The target is a DUF503 domain-containing protein from Bacillota.

Target sequence: MIVGTAKIYLYANWVHSLKEKRMVIKSIIGKAKHRFNISIAEIENQDYHQSIVIGIACVSNSTRMANTVIQNVIEFIEENTEAVVEKVETEIL

Starting binder sequence: MTAREAYDELVDLIRRDARTDPQAAATLYLEALALIAQIAGEDPDGREEAIRLARSVKRLFVRLVLS

Predicted structure:
Amino acid sequence: MIVGTAKIYLYANWVHSLKEKRMVIKSIIGKAKHRFNISIAEIENQDYHQSIVIGIACVSNSTRMANTVIQNVIEFIEENTEAVVEKVETEIL
Amino acid sequence: MTAREAYDELVDLIRRDARTDPQAAATLYLEALALIAQIAGEDPDGREEAIRLARSVKRLFVRLVLS
Repeated sequence: MIVGTAKIYLYANWVHSLKEKRMVIKSIIGKAKHRFNISIAEIENQDYHQSIVIGIACVSNSTRMANTVIQNVIEFIEENTEAVVEKVETEIL
Repeated sequence: MTAREAYDELVDLIRRDARTDPQAAATLYLEALALIAQIAGEDPDGREEAIRLARSVKRLFVRLVLS
């Protein structure tokens, strides 16, 4: 058993308040949880409202499958939000 | 409850859930990382503590889930 993780850095240039940031995060997390069997949460409390950091964890028996699921989640997020993915950090635990 | 106290409770829950519900333990691990970020912001020395806590909870989670 392995755990694939990803840290996704997004930039939402229209976000100017904590309320707007929370709405963007809730939308991303809600859509991804509906589509994929994964753990997903905001994992950095950034003072900068336009900067969003989302963590993903996928429990799997296969490194290849974990990487595939992570890639599919990243692509899904990119297609389902106006926020721009700036950086992705992945790690197999 | 302080961020550190909440972190300590999440760590206890990770220990409880890791073998029986690894997906729940993974969710708790992500929430612990969020609390660590809050701890880092609360204190002039909080960044150094946050690095130690992040290393500690990652090692714990890997040990319990992957054992």

Nothing here comes from a binding measurement; every structure and every effect is predicted.

The first design makes the edit K58H in the starting binder, which serves as the baseline until a design improves on it. Lys58, in the binder's third helix, forms a salt bridge with target Glu91. The variant is predicted to bind less tightly than the baseline. It has no reliable docked structure, but histidine is shorter than lysine and mostly uncharged, so it probably cannot keep the ion pair.

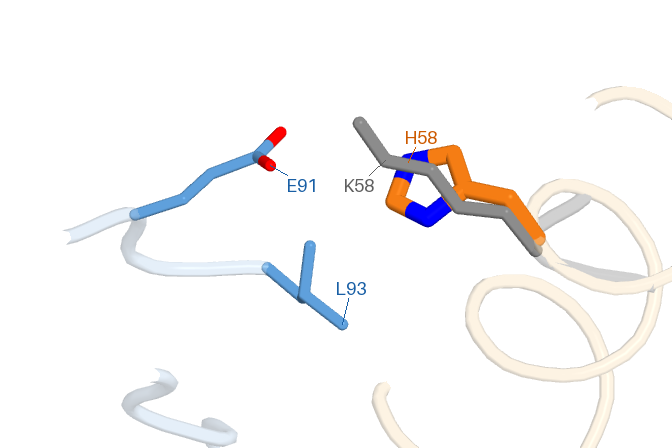
K58H laid onto the earlier design's pose near target Glu91 and Leu93, with the old side chain gray, the new one orange and target residues blue. Throughout, dashed lines are the polar contacts of just the one model drawn; the text counts only contacts that most of the models share.

The next design pairs A34I with F61W. Ala34, in the binder's second helix, grazes target Glu42 and Ile43, while Phe61, in the third, packs against target Val3 and Leu93. The prediction is a worse binder. No placement on the target is convincing. Both edits add bulk, and either could crowd the interface.

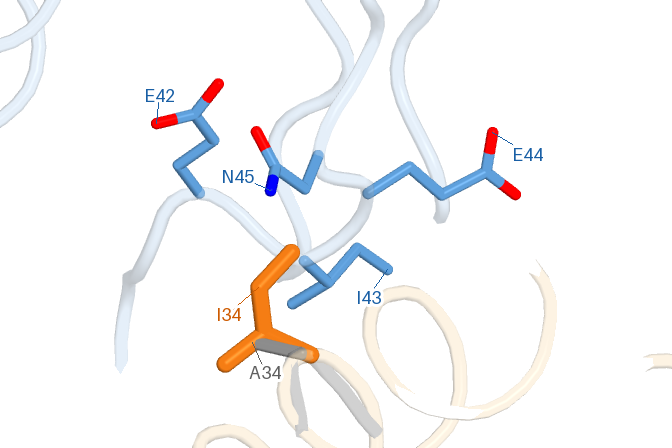
A34I laid onto the earlier design's pose, with target Glu42, Ile43, Glu44 and Asn45.

G41Q adds a side chain in the binder's second helix, where Gly41 has no lasting contact with the target. The computed verdict is a large gain, and this design becomes the baseline. Gln41 only brushes target Asn45 and Asp47, but binder Ala34 gains a backbone hydrogen bond to target Gln46. Glutamine favors a helix more than glycine does, so it may steady this stretch while offering a polar group to a polar loop.

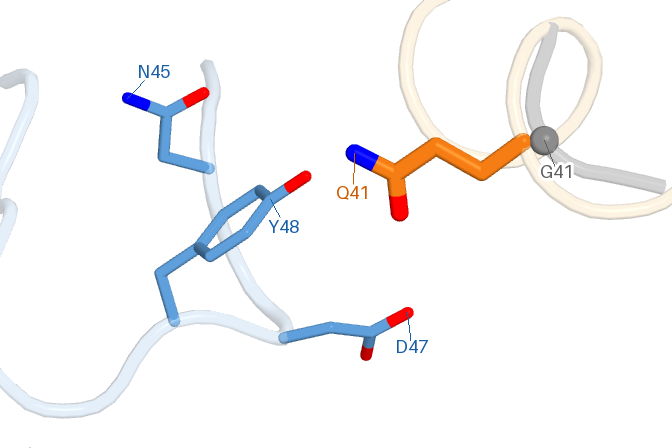
G41Q with target Asn45, Asp47 and Tyr48.

A34Y changes the binder alanine that now packs on target Ile43 and makes that backbone bond to Gln46. The model expects binding to fall sharply. It finds no dependable arrangement for the complex. Where the helix backbone runs this close to the target, there is probably little room for an aromatic ring.

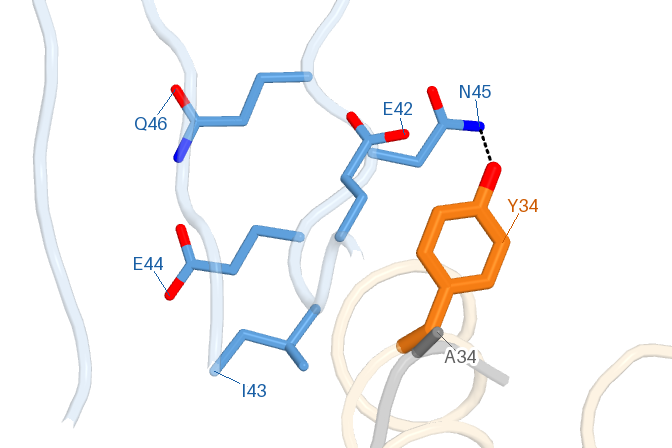
A34Y with target residues Glu42 through Gln46.

A34P and V65L together replace the same alanine and binder Val65, which lightly touches target Met1 and Val3. The variant shows much poorer predicted binding. Its docking is too uncertain to read contacts from. Proline lacks the amide hydrogen that a helix needs and is a natural suspect, though this design cannot separate the edits.

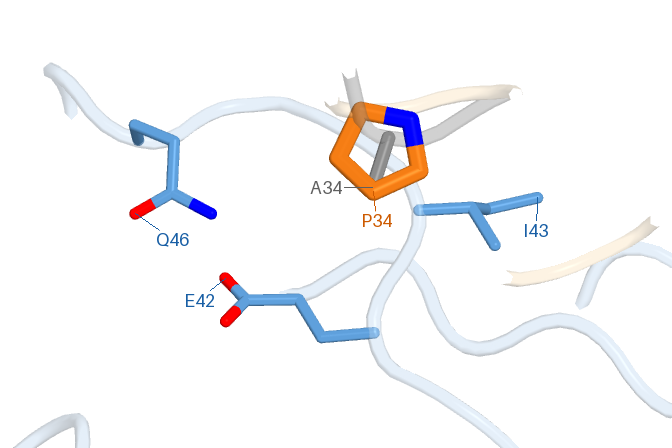
A34P with target Glu42, Ile43 and Gln46.

Q23F replaces a well-connected residue of the binder's second helix. Gln23 hydrogen-bonds to target Ser39 through both backbone and side chain, bonds to the backbone of Ala57 and Val59, and packs on Val59. The variant is predicted to bind far less tightly than the baseline. No trustworthy complex emerges. A phenyl ring cannot reproduce the amide's hydrogen bonds, which likely leaves polar groups on the target's strands without a partner.

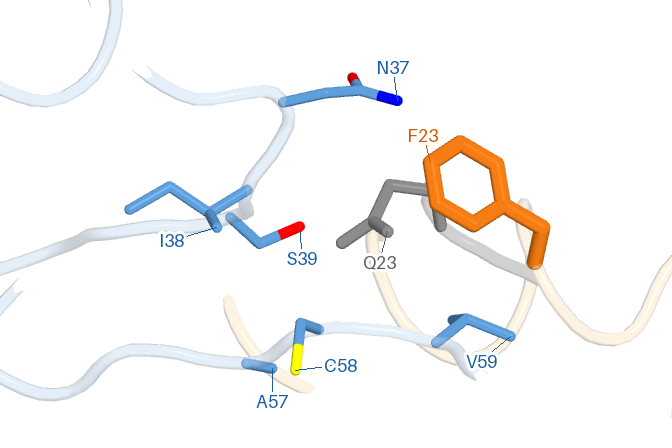
Q23F with target Asn37, Ile38, Ser39, Ala57, Cys58 and Val59.

L66V shortens a residue in the binder's C-terminal tail, where Leu66 rests on target Ile2. The result is a much better predicted binder, and the edit joins G41Q in the baseline. Val66 packs on target Leu93 instead, while binder Leu30 loses its contact with target Ala57. The compact side chain may fit better beside Leu93, extending the hydrophobic patch that binder Phe61 and Val62 already cover.

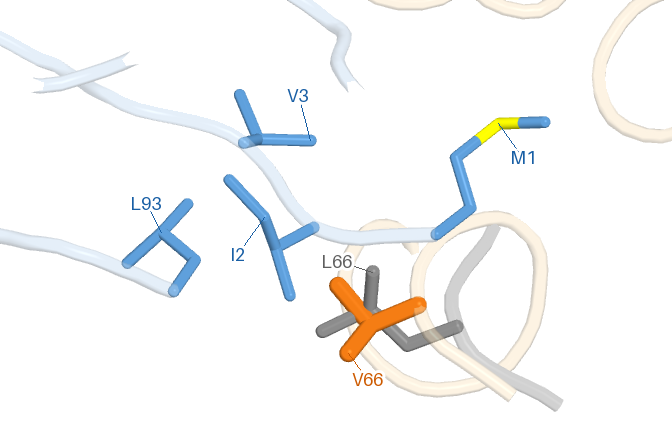
L66V with target Met1, Ile2, Val3 and Leu93.

F61I exchanges the binder ring that lies on target Val3 and Leu93 for a branched aliphatic group. The computed verdict is a large loss. Ile61 hardly reaches either residue. Binder Tyr29 and Lys58 pick up contacts with Leu93 and binder Leu30 regains Ala57, but binder Gln23 loses target Ile38. The scattered new contacts apparently cannot replace the broad face of phenylalanine.

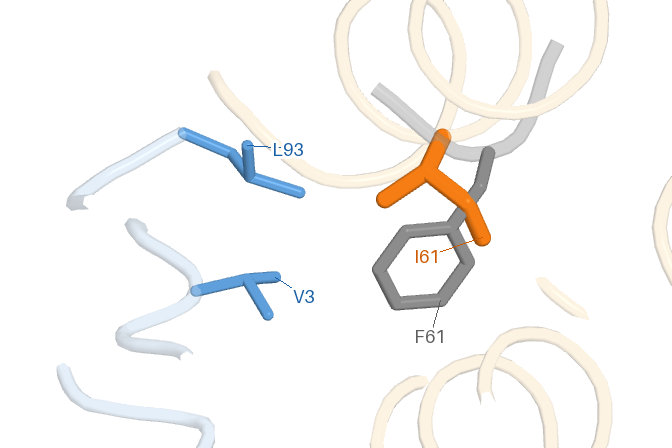
F61I with target Val3 and Leu93.

Q23K comes with V66I. Binder Gln23 holds its hydrogen-bond network and packs on target Ile38 and Val59, while binder Val66 sits on Leu93. For this pair, the model expects a steep fall in binding. Lys23 turns to target Asn37 and Ile38, keeping the backbone bond to Ser39 but giving up the side-chain bonds to Ser39, Ala57 and Val59. Ile66 spreads over target Ile2, Val3 and Leu93. Binder Gln41 gains a bond to the backbone of target Asn45, and Ala34 loses its bond to Gln46. The broken network is a plausible cause, though either edit may contribute.

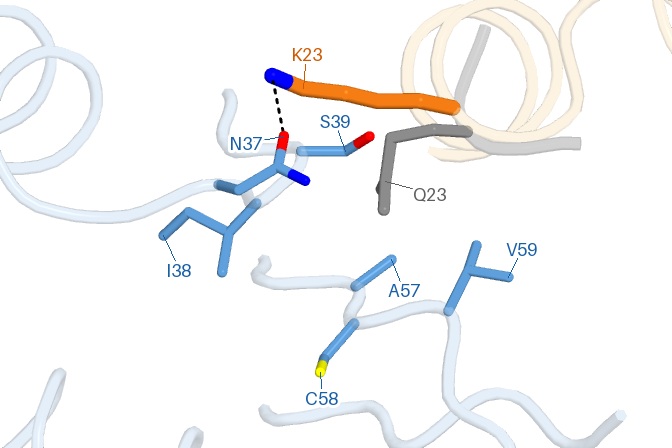
Q23K with target Asn37, Ile38, Ser39, Ala57, Cys58 and Val59.

A26R alters a small residue in the binder's second helix that skims target Ser39, Ala57 and Val59. The variant shows far poorer predicted binding. The model cannot place it with confidence. A long, charged side chain probably finds neither space nor a countercharge against these strands.

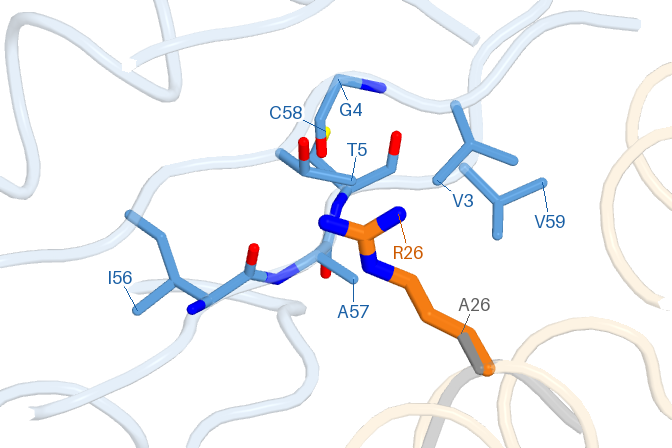
A26R laid onto the earlier design's pose, with target residues Val3 through Thr5 and Ile56 through Val59.

A26V and V62I enlarge that same alanine and binder Val62, which packs on target Leu93. The variant is predicted to bind much less tightly than the baseline. Val26 packs on target Val3 and Ala57, Ile62 stays on Leu93, and binder Leu30 and Val65 gain contacts with Ala57 and Met1, respectively. However, binder Pro22 leaves target Val59, and Gln23 loses both Ile38 and its backbone bond to Ser39. Extra bulk at position 26 may lever the start of the helix away, although V62I could share the blame.

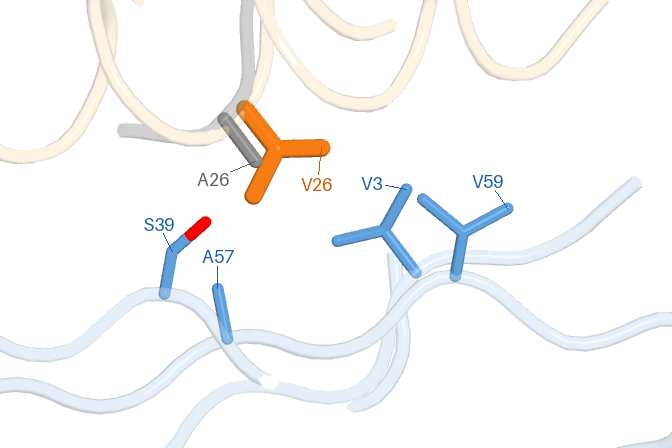
A26V with target Val3, Ser39, Ala57 and Val59.

L30H changes the binder leucine that nestles among target Ser39, Ile40, Ile43, Gly55 and Ile56. The prediction is a far worse binder. No credible docked structure results. This largely nonpolar surface likely suits an aliphatic side chain better than a flat ring whose nitrogens need hydrogen-bond partners.

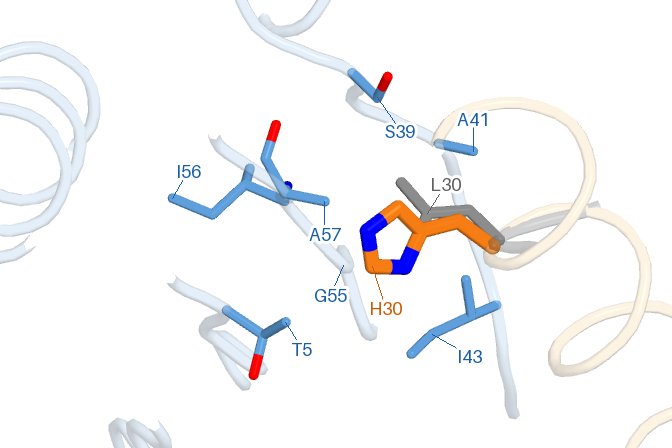
L30H laid onto the earlier design's pose, with target Thr5, Ser39, Ala41, Ile43, Gly55, Ile56 and Ala57.

T27A is combined with V62I. Binder Thr27 bonds to target Ser39 through both its hydroxyl and its backbone, and Val62 lies against Leu93. The computed verdict is a loss. Ala27 keeps only the backbone bond, Ile62 still meets Leu93, and binder Leu30 regains Ala57. The missing hydroxyl offers a simple explanation, but neither edit is tested alone.

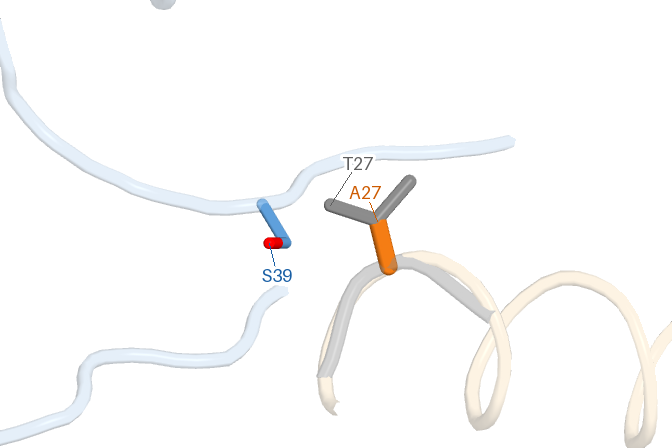
T27A with target Ser39.

Q41H replaces the binder glutamine that lightly touches the target's loop from Asn45 to Tyr48. The model expects binding to hold about level, and the baseline stays. His41 packs on target Asp47 and hydrogen-bonds to it. The position seems to accept either polar residue, perhaps because a bond at an exposed edge gains little over one to water.

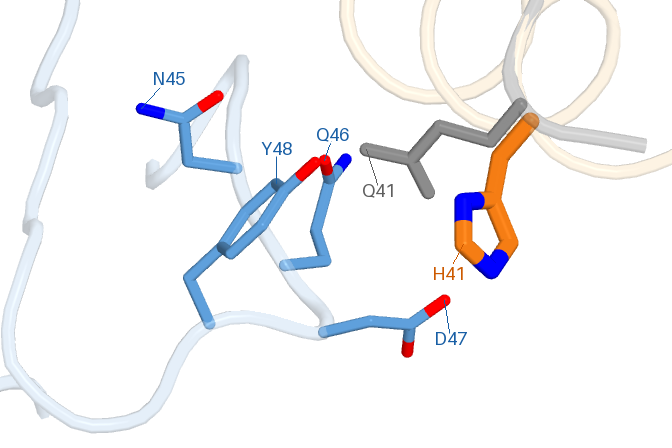
Q41H with target Asn45, Gln46, Asp47 and Tyr48.

V66I now appears alone, lengthening the binder valine that rests on target Leu93. The variant shows poorer predicted binding. Ile66 touches Ile2 and Val3 as well as Leu93, and binder Leu30 regains Ala57, so lost contacts do not explain the result. Leucine and isoleucine both reach Ile2 and both trail valine, which suggests a preference for the smaller group. The drop is milder than with Q23K present, implying that the lysine carries a cost of its own.

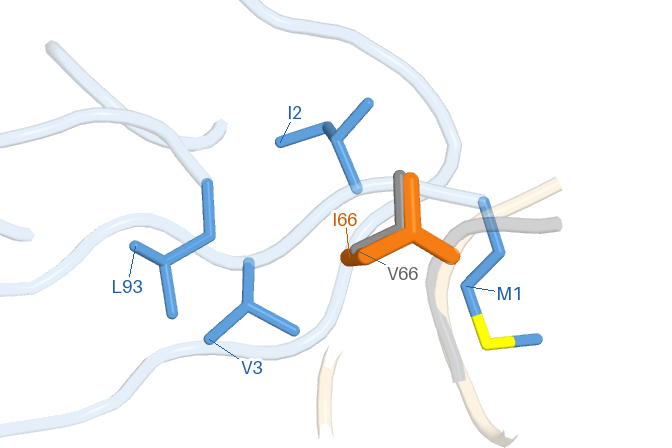
V66I with target Met1, Ile2, Val3 and Leu93.

V65L, also alone, extends the binder residue that grazes target Met1 and Val3. The variant is predicted to bind less tightly than the baseline. Leu65 packs on Val3, binder Tyr29 and Lys58 reach Leu93, and Leu30 regains Ala57, but Val66 comes off Leu93. The larger residue may be displacing its neighbor from a more useful contact.

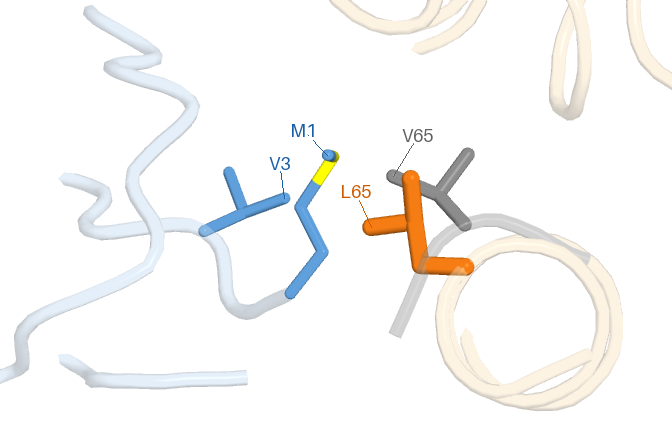
V65L with target Met1 and Val3.

L33F puts a ring in the binder's second helix, where Leu33 packs on target Ile43. The outcome is a worse predicted binder. Phe33 still meets Ile43, Leu30 regains Ala57 and binder Gln41 bonds to the backbone of Asn45, but Ala34 loses its bond to Gln46. The ring may nudge the helix out of its best position against the loop.

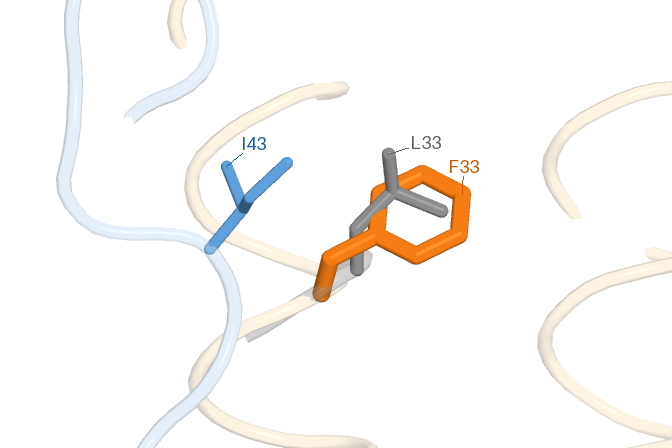
L33F with target Ile43.

A26H and K58W replace the binder alanine near target Ser39, Ala57 and Val59, and the lysine paired with target Glu91. The computed verdict is a heavy loss. The docking is unreliable. Crowding at position 26 and removal of the charge at 58 would both fit earlier designs, but their shares are unknown.

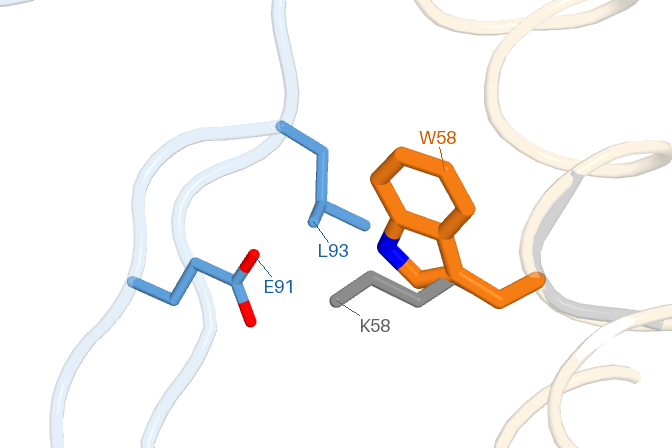
K58W laid onto the earlier design's pose, with target Glu91 and Leu93.

A37N and E42R both fall in the binder's second helix. Binder Ala37 packs on target Glu44, while binder Glu42 has no persistent partner on the target. The model expects binding to rise, and both edits enter the baseline. Asn37 keeps the Glu44 contact and hydrogen-bonds to the backbone of target Ile43, Arg42 forms a salt bridge with target Asp47, and Gln41 gains a bond to the backbone of Gln46. An added amide and a switch to positive charge both plausibly suit this acidic loop, so neither edit can take the credit alone.

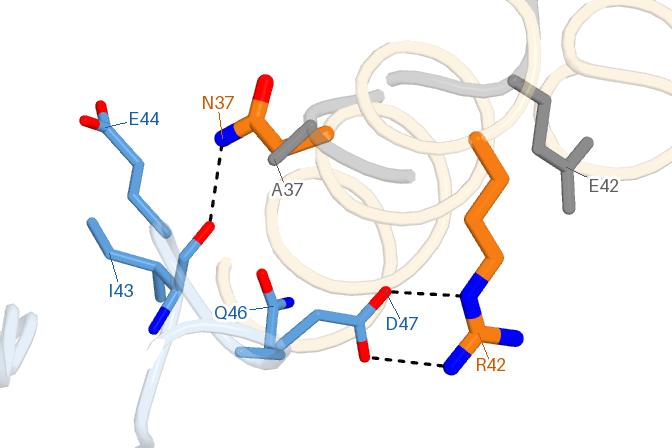
A37N and E42R with target Ile43, Glu44, Gln46 and Asp47.

This design, carrying A37N, G41Q, E42R and L66V, is the best overall. It is predicted to bind far better than the starting binder, and its interface is modelled with confidence.

Final binder sequence: MTAREAYDELVDLIRRDARTDPQAAATLYLEALALINQIAQRDPDGREEAIRLARSVKRLFVRLVVS

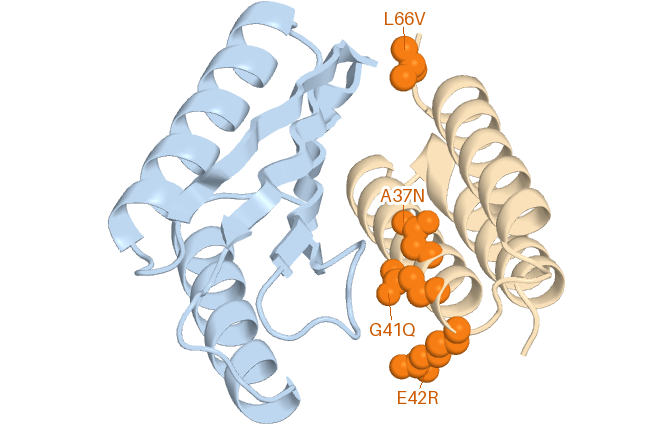
The whole final complex, with the target pale blue, the binder pale orange and side chains that differ from the start as orange spheres.

The predictions favor a binder whose second helix lies close against the target's strands. Gln23 supplies an amide for target Ser39 and the backbone of Ala57 and Val59, Thr27 adds a hydroxyl for Ser39, and Leu30 covers the nonpolar surface around Ile40, Ile43 and Ile56. Binder positions 26 and 34 do best as alanine, and position 33 as leucine rather than phenylalanine.

Facing the target's loop from Ile43 to Asp47, the predictions favor polar residues: glutamine or histidine at binder position 41, and Asn37 together with Arg42. At the binder's C-terminal end, they favor a positive charge at 58 for target Glu91, phenylalanine at 61 over Val3 and Leu93, and compact valines at 65 and 66. They argue against bulk where the helix runs close, a polar ring at position 30, and trading away established hydrogen bonds or the salt bridge. Extra contacts alone are a poor guide, since several designs gain them and are still predicted to bind less well.